Mutating an antibody Fv against a molybdopterin synthase sulfur carrier subunit

The starting design is an antibody Fv set against the molybdopterin synthase sulfur carrier subunit from Chloroflexota. Every structure and binding verdict here comes from computation rather than experiment.

Target sequence: MQIRAYATLRDIMGRSTIEMAVGAGTTAGQVLARLSAGHPGLREKLWDADGQLTGFVTVLLNGRALEYLNGLDTLVADDDTMSLFPPVGGG

Starting design: VH: EVQLVESGGGLVQPGGSLRLSCAASGFTSRTYQDNWVRQAPGKGLEWVGFIFSSTFGGTTEYSTSVKGRFTISRDNSKNTLYLQMNSLRAEDTAVYYCARDTFYTYEFFWGQGTLVTVSS VL: DIQMTQSPSSLSASVGDRVTITCRASSSINSLHWYQQKPGKAPKLLIYDASSLESGVPSRFSGSGSGTDYTLTISSLQPEDFATYYCQQTYSFPWTFGQGTKLEIK

Folding the sequences together gives this model.
């Protein structure tokens, strides 16, 4: 699957696009965990202390926000695109 | 007090196998990810591998030098991380450390290491 | 694999000196950490994400850099700072350490 970072998140992630291979049954939460495993600063923006998304990073799967799907439990496929946006205001 | 304690190191012949354990205690976090890092005598640090939290499926990643020979696993009921080392080589001789990352709260802890010597 | 190259390999300095250690990645990264290791001890995280100070680490330690070039600075060297320092990238698997910089008393 492809993960695209926008605005200030491109600087944090060091690339605008990352390719990630996913297997059957992979969730959006697992993709985000893998993306942030080595990046404490990205984890801090994505996750609160209870393991929920903070809302500071907007996550779209194929153009739809995860909150309109199954949230972190949303299943992903290898031909999907995930897009990450920073908070409004471009901070 | 949080603590990580490695054990199971020792002398083993080339081609042999050994299982290392890392016992964790005192952690309040339930979501963490764990590393194995090794250091050959008089040499630098080498990342060996990583296991994701069970929360994220518990998948593993390995360095190129150990992939296919080493397997990382975890037993949550015993709060213990394992490194199964197969087809051991002289270049695997090192002190092996486990390290825990408490993912959401970002605290990073190391054990004190266990020595593995691979020699005829 | 992303290679991490540290400079210098070793350095002699006096208490009170300002010390700078550099780390260069073979390609652009966004996740770099600094560790301190004293002889016979496990490593200790000092700096994460290039510039963020780990809890309990003295403020004389600082980090900077982006892309391929990163630095660790000790603003006023103390006796307890004589150790080996490692950088680590965690941007791309496999994660890799630099070869280390040994900081010795002059």

Residues are numbered sequentially along each chain, without an antibody numbering scheme. Heavy-chain Phe50, Phe52 and Phe56 cover the target helix bearing Ala33 and Ala37, while heavy-chain Glu61 and Asp101 form salt bridges with target Arg34 and Arg43. CDR-H3 reaches target Trp47. The light chain surrounds target Gly38 to Pro40 and extends to target Arg15. Each variant is built on the current lead, initially this design, and compared with it.

What happens when light-chain tyrosine 91 goes to glutamine and serine 92 to aspartate? The variant is predicted to bind better and becomes the current lead. In CDR-L3, Asp92 forms a salt bridge with target Arg15, where serine had no steady contact. Gln91 still lies against that arginine but hydrogen-bonds to the target's Met13 backbone instead. The new charge pair plausibly helps, though neither mutation is tested alone.

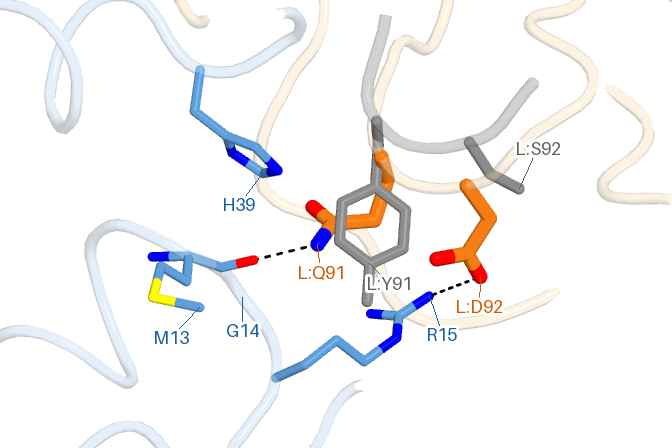
Light-chain tyrosine 91 to glutamine and serine 92 to aspartate near target Met13 and Arg15, with old side chains gray, new ones orange and target residues blue. Throughout, dashed lines are the polar contacts of just the one model drawn; a bond that most other predictions lack is treated as absent in the text.

How does the lead respond to heavy-chain phenylalanine 50 to aspartate, glycine 57 to threonine and aspartate 101 to glutamate? This is expected to be a much weaker binder. Glu101 keeps the salt bridge to target Arg43, but in CDR-H2, Asp50 loses the ring's contact with target Ala37 and Thr57 finds no partner. A carboxylate is probably a poor cover for alanine's methyl group.

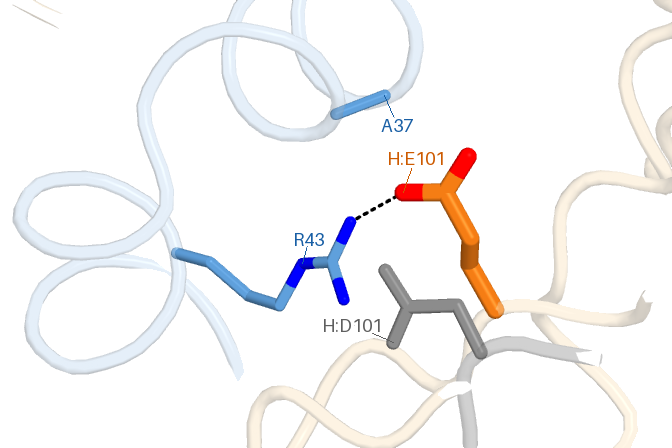
Heavy-chain aspartate 101 to glutamate, with target Ala37 and Arg43.

What about heavy-chain phenylalanine 56 to tyrosine and threonine 59 to isoleucine, with light-chain threonine 90 to leucine? Together they are expected to hurt considerably. Heavy-chain Tyr56 bonds to the target's Gly51 backbone but leaves Ala33, while Ile59 keeps the contact with target Gln30. Light-chain Leu90 lacks the hydroxyl that bonded to the target's Gly38 backbone. Heavy-chain Phe52 also loses target Arg34 and Ala37, suggesting a poorer fit along the helix.

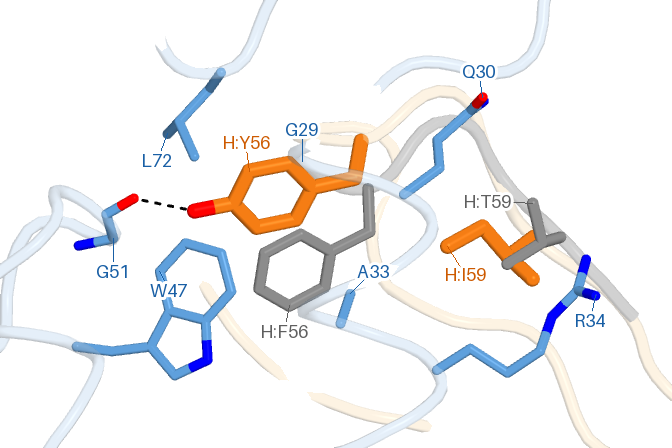
Heavy-chain phenylalanine 56 to tyrosine and threonine 59 to isoleucine, with target Gln30, Ala33, Trp47 and Gly51.

Where do heavy-chain tyrosine 106 to asparagine, light-chain serine 28 to aspartate and light-chain serine 31 to leucine take the design? It is predicted to bind worse. Heavy-chain Asn106 hydrogen-bonds to target Pro40, Arg43 and Glu44. In CDR-L1, however, position 28 loses its backbone bond to target Arg15, and Leu31 cannot make serine's bonds to target Gly38 and His39. The new polar contacts apparently fail to offset the losses.

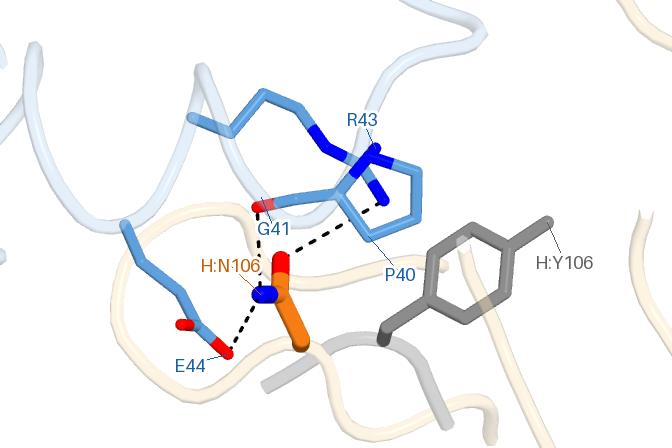
Heavy-chain tyrosine 106 to asparagine, with target Pro40, Arg43 and Glu44.

What follows from heavy-chain tyrosine 104 to arginine and tyrosine 106 to phenylalanine, plus light-chain glutamine 91 to tyrosine? The set is predicted to be beneficial and is carried forward. In CDR-H3, Arg104 trades ring contacts for a bond to the target's Trp47 backbone and a place against Asp48, whose negative charge may suit it. Heavy-chain Phe106 still covers target Pro40 and Arg43. The restored light-chain Tyr91, now beside Asp92, both touches and hydrogen-bonds to target Gly14 and Arg15. Any of these could contribute.

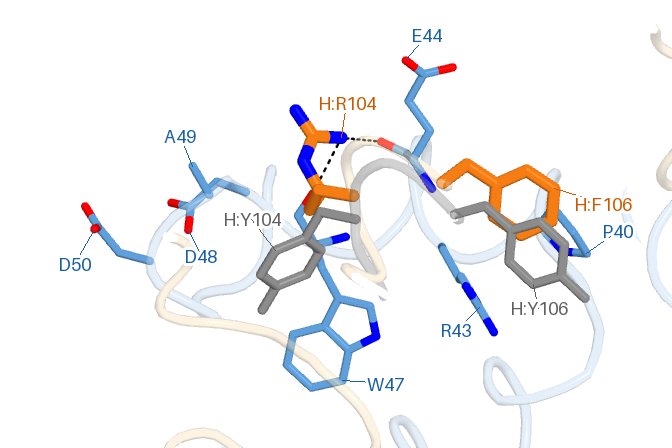
Heavy-chain tyrosine 104 to arginine and tyrosine 106 to phenylalanine, with target Pro40, Arg43, Trp47 and Asp48.

How do heavy-chain phenylalanine 56 to serine and light-chain serine 31 to glutamine fare? Predicted binding is far worse. Heavy-chain Ser56 only grazes target Ala33 and Trp47, probably being too small to replace the ring. Light-chain Gln31 keeps a hydrogen bond to target His39 but loses the one to the Gly38 backbone.

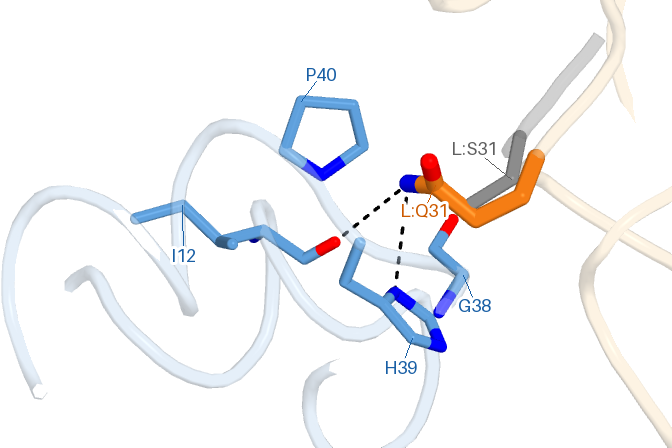
Light-chain serine 31 to glutamine, with target Gly38, His39 and Pro40.

What is the effect of heavy-chain phenylalanine 103 to leucine and phenylalanine 106 to tyrosine, with light-chain aspartate 92 to serine? The combination is predicted to be strongly deleterious. Heavy-chain Leu103 loses target Trp47 and the backbone bond to Arg43, and light-chain Ser92 gives up the salt bridge to target Arg15. Heavy-chain Tyr106 makes no steady contact, although it did in the starting design, so the whole loop may have shifted.

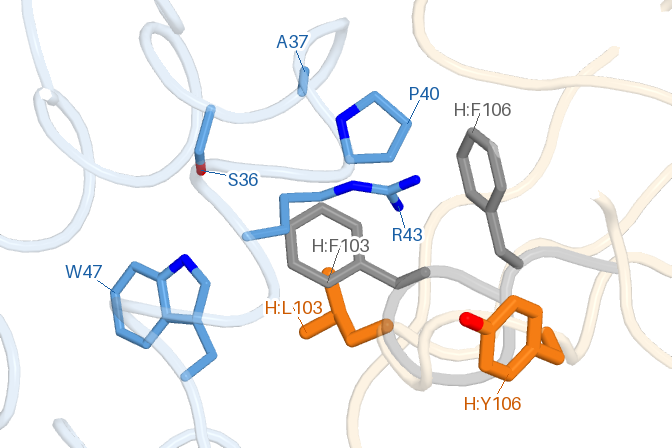
Heavy-chain phenylalanine 103 to leucine and phenylalanine 106 to tyrosine, with target Pro40, Arg43 and Trp47.

Suppose heavy-chain arginine 104 goes to tryptophan, light-chain aspartate 92 to glycine and light-chain phenylalanine 93 to aspartate? A much weaker binder is expected. Heavy-chain Trp104 spreads over target Glu44 and Trp47 to Ala49 but drops the backbone bond. In CDR-L3, Gly92 cannot pair with target Arg15, and Asp93 forms no salt bridge with target Arg34, against which the ring had rested. Placing an opposite charge nearby does not guarantee a pair.

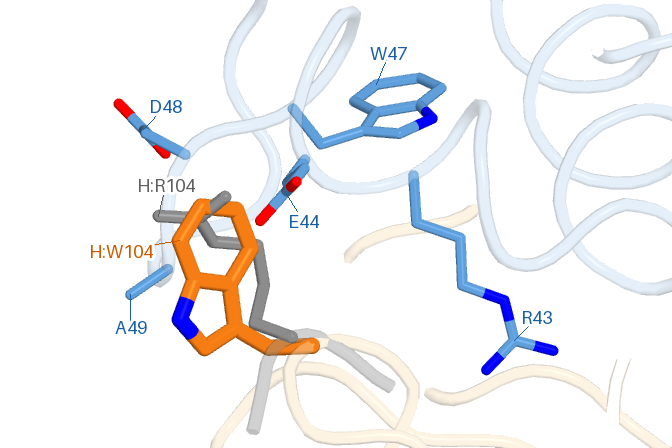
Heavy-chain arginine 104 to tryptophan, with target Glu44, Trp47, Asp48 and Ala49.

What comes of light-chain serine 31 to glutamate, aspartate 49 to serine and phenylalanine 93 to leucine? They are predicted to be roughly neutral, and the lead stays. Glu31 lies against target Gly38 and His39 without serine's hydrogen bonds, while light-chain Asn30 picks up a bond to His39. The smaller Ser49 and Leu93 draw back from target Pro40 and Arg34. These light-chain positions seem to allow some variation.

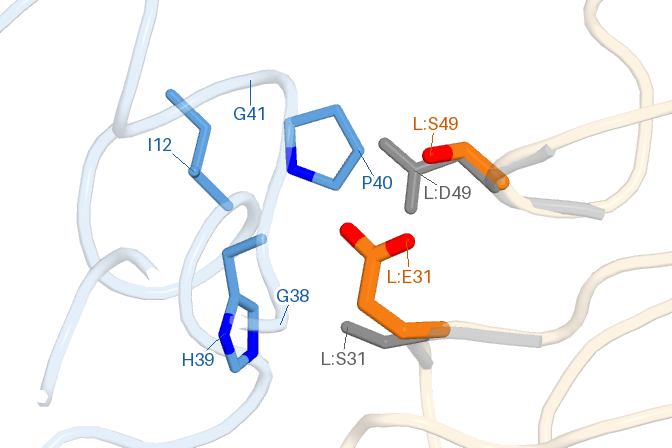
Light-chain serine 31 to glutamate and aspartate 49 to serine, with target Gly38, His39 and Pro40.

And heavy-chain phenylalanine 56 to valine and phenylalanine 106 to proline, alongside light-chain tyrosine 48 to phenylalanine? This variant is predicted to bind much worse. Heavy-chain Val56 keeps target Trp47 but exchanges Ala33 for Gly29, and heavy-chain Pro106 keeps target Pro40 but loses Arg43. Light-chain Phe48, in the framework, still meets Pro40. Removing the heavy-chain rings probably loosens the fit, as heavy-chain Phe52 also loses helix contacts.

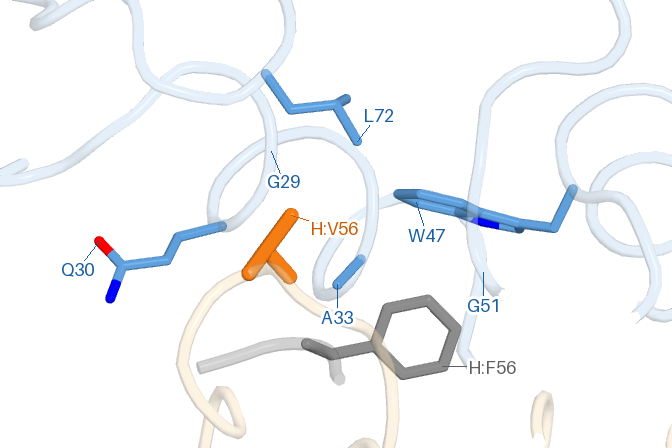
Heavy-chain phenylalanine 56 to valine, with target Gly29, Ala33 and Trp47.

What do heavy-chain glutamine 33 to leucine and threonine 102 to asparagine, with light-chain serine 52 to lysine, do? The variant is expected to be a stronger binder and becomes the current lead. The direct contacts do not explain this: in CDR-H1, Leu33 loses glutamine's bond to the target's Ala37 backbone, heavy-chain Asn102 only brushes target Arg43, and light-chain Lys52 has no steady partner. Heavy-chain Phe103 and Arg104 do gain contact with target Ala37 and Ala49, respectively, so CDR-H3 may sit better.

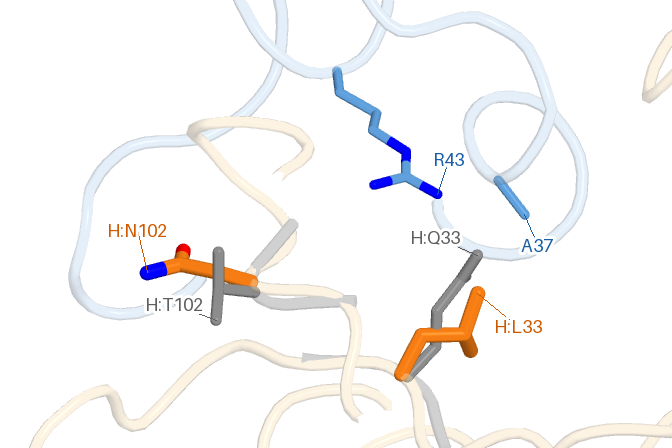
Heavy-chain glutamine 33 to leucine and threonine 102 to asparagine, with target Ala37 and Arg43.

How does this lead take heavy-chain phenylalanine 103 to leucine, with light-chain glutamate 54 to glutamine and aspartate 92 to serine? These are expected to hurt greatly. Heavy-chain Leu103 touches target Ala33, Ala37 and Trp47 but loses Ser36 and Arg43. Light-chain Ser92 forfeits the salt bridge to target Arg15, while position 54 stays off the target. The losses at the two arginines are the likeliest causes, though their shares are unknown.

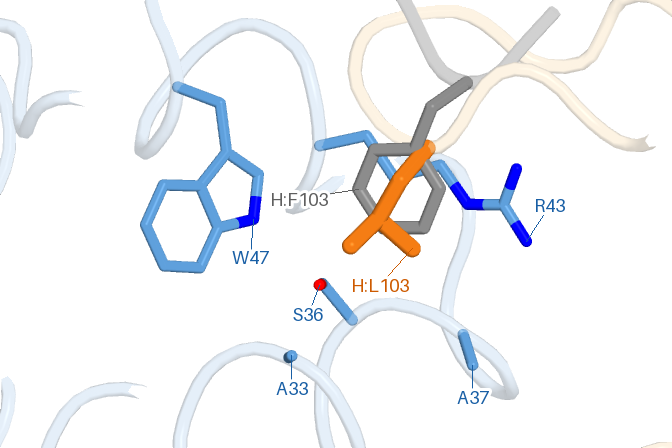
Heavy-chain phenylalanine 103 to leucine, with target Ser36, Ala37, Arg43 and Trp47.

What if heavy-chain threonine 31 goes to tyrosine, light-chain asparagine 30 to arginine and light-chain tyrosine 91 to aspartate? The prediction is far worse binding. Heavy-chain Tyr31 bonds to the target's Asp50 backbone, but heavy-chain Arg30 loses the salt bridge it makes to that residue in the lead. Light-chain Arg30 stretches along target Asp11 to Gly14, dropping the bond to Ile12. Light-chain Asp91 abandons tyrosine's bonds to target Gly14 and Arg15, perhaps the costliest change.

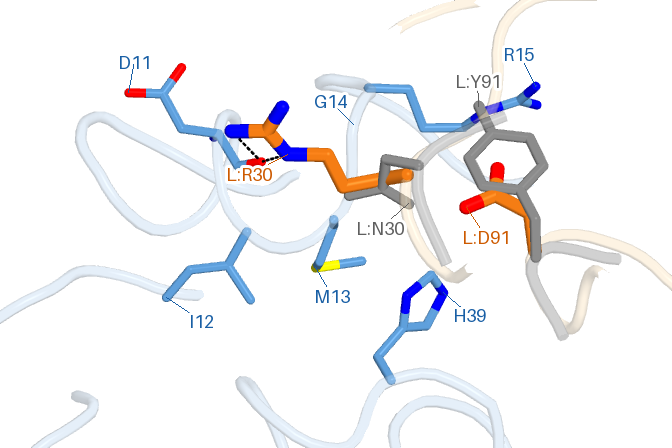
Light-chain asparagine 30 to arginine and tyrosine 91 to aspartate, with target Asp11 to Arg15.

What is predicted for heavy-chain glycine 57 to phenylalanine and phenylalanine 106 to aspartate? The pair is predicted to be deleterious. Phe57 adds bulk with only glancing contact. Asp106 forms a salt bridge with target Arg43, but leaves Pro40 and sits near the target's negative Glu44. Repulsion and lost nonpolar contact may outweigh the new bridge.

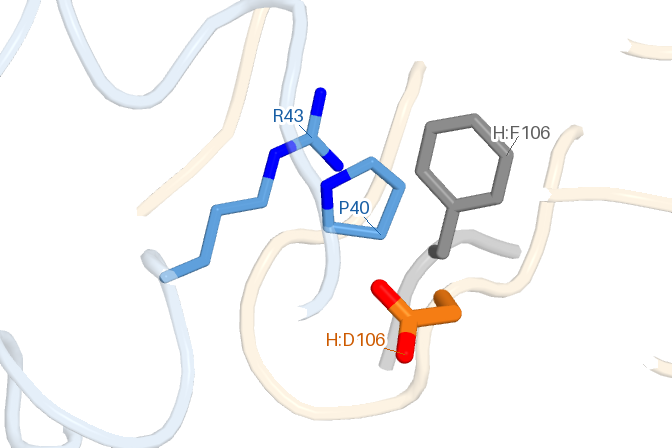
Heavy-chain phenylalanine 106 to aspartate, with target Pro40 and Arg43.

How about heavy-chain threonine 31 to leucine, with light-chain tyrosine 48 to phenylalanine and tyrosine 91 to lysine? A weaker binder is expected. Heavy-chain Leu31 gains contact with target Gly51, and light-chain Phe48 stays against target Pro40. Light-chain Lys91 replaces tyrosine's hydrogen bonds with a positive charge near target Arg15, which probably repels it.

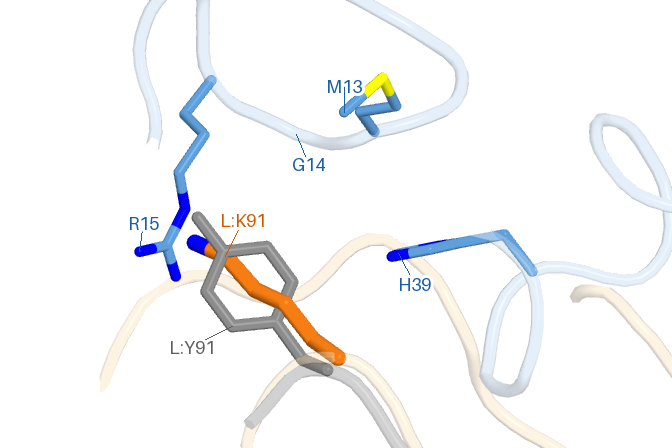
Light-chain tyrosine 91 to lysine, with target Gly14 and Arg15.

What results from heavy-chain threonine 55 to isoleucine, phenylalanine 103 to leucine and arginine 104 to tyrosine? The variant is predicted to bind worse. Ile55 stays at the fringe, and Tyr104 lies along target Trp47 to Ala49. Leu103 keeps only side-chain contact with target Arg43, suggesting that leucine cannot span the surface the ring covers. Heavy-chain Arg30 also loses its bridge to target Asp50.

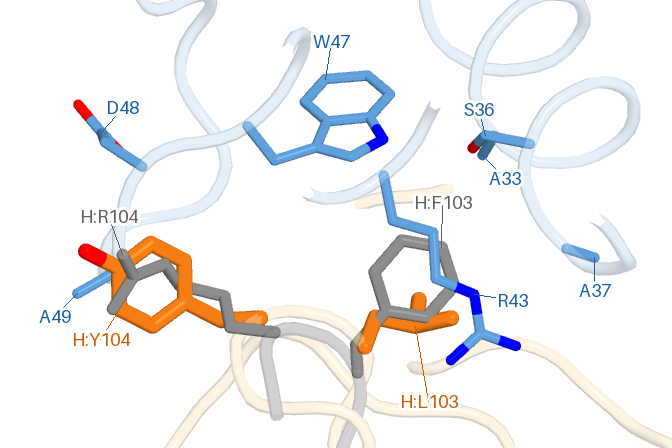
Heavy-chain phenylalanine 103 to leucine and arginine 104 to tyrosine, with target Ala37, Arg43, Trp47 and Ala49.

How do heavy-chain phenylalanine 50 to histidine and phenylalanine 56 to tyrosine combine with light-chain tyrosine 91 to aspartate? They are expected to hurt. Heavy-chain His50 withdraws from target Ala37, although Tyr56 retains target Ala33 and Trp47. Light-chain Asp91 pairs with target Arg15 while Asp92 loses its own bridge, so the ring's contacts appear to be spent for no extra charge pair.

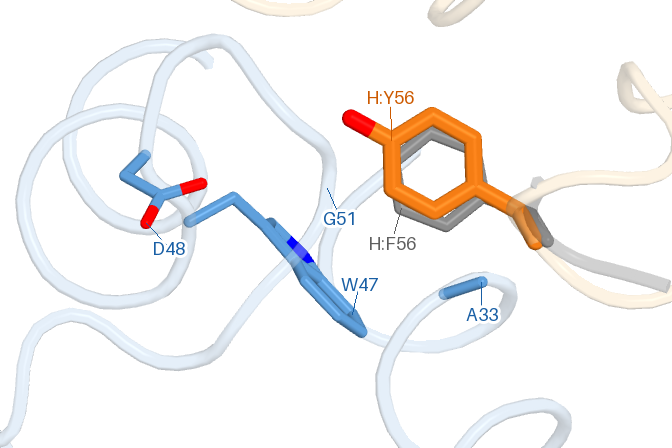
Heavy-chain phenylalanine 56 to tyrosine, with target Ala33, Trp47 and Gly51.

What happens with heavy-chain arginine 30 to asparagine and light-chain tyrosine 91 to serine? Binding is predicted to be worse. Neutral heavy-chain Asn30 cannot form the salt bridge with target Asp50. Light-chain Ser91 keeps a hydroxyl but seems too short to reach target Gly14 and Arg15. Either loss could be responsible.

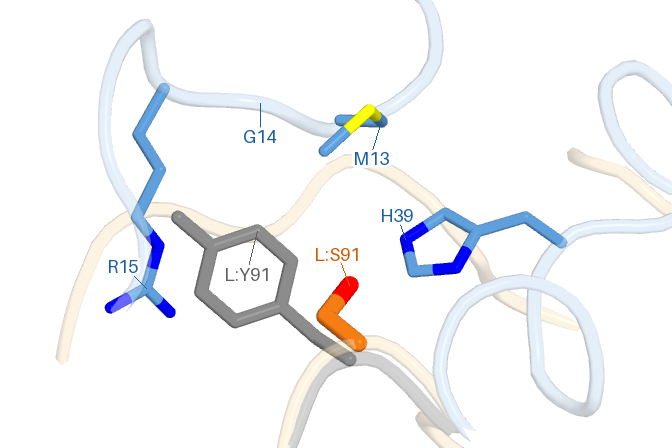
Light-chain tyrosine 91 to serine, with target Gly14, Arg15 and His39.

The best design overall is predicted to bind far better than the start, with a confidently modelled interface. It carries heavy-chain Leu33, Asn102, Arg104 and Phe106 and light-chain Lys52 and Asp92, with light-chain Tyr91 restored.

Final design: VH: EVQLVESGGGLVQPGGSLRLSCAASGFTSRTYLDNWVRQAPGKGLEWVGFIFSSTFGGTTEYSTSVKGRFTISRDNSKNTLYLQMNSLRAEDTAVYYCARDNFRTFEFFWGQGTLVTVSS VL: DIQMTQSPSSLSASVGDRVTITCRASSSINSLHWYQQKPGKAPKLLIYDASKLESGVPSRFSGSGSGTDYTLTISSLQPEDFATYYCQQTYDFPWTFGQGTKLEIK

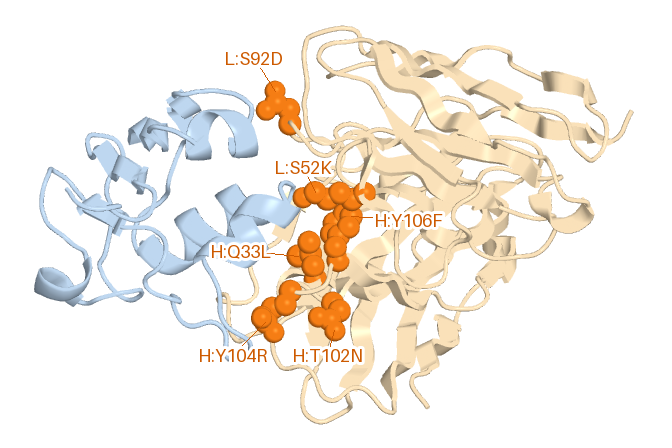
The final complex, with the target pale blue, the binder pale orange and side chains that differ from the start as orange spheres.

The predictions favor aromatic cover over the target's Ala33, Ala37, Pro40, Arg43 and Trp47, supplied by phenylalanines at heavy-chain positions 50, 52, 56, 103 and 106. At target Arg15 they favor light-chain Tyr91 beside an acidic Asp92. Heavy-chain Glu61, Asp101 and Arg30 provide opposite charges for target Arg34, Arg43 and Asp50, and light-chain Asn30 and Thr90 offer small polar groups to exposed target backbone. Light-chain positions 31, 49 and 93 appear more forgiving.

Because mutations come in groups, these preferences are inferences. The predictions disfavor replacing the central rings with smaller or charged side chains, removing the acid at light-chain 92, and placing like charges beside target Arg15 or Glu44.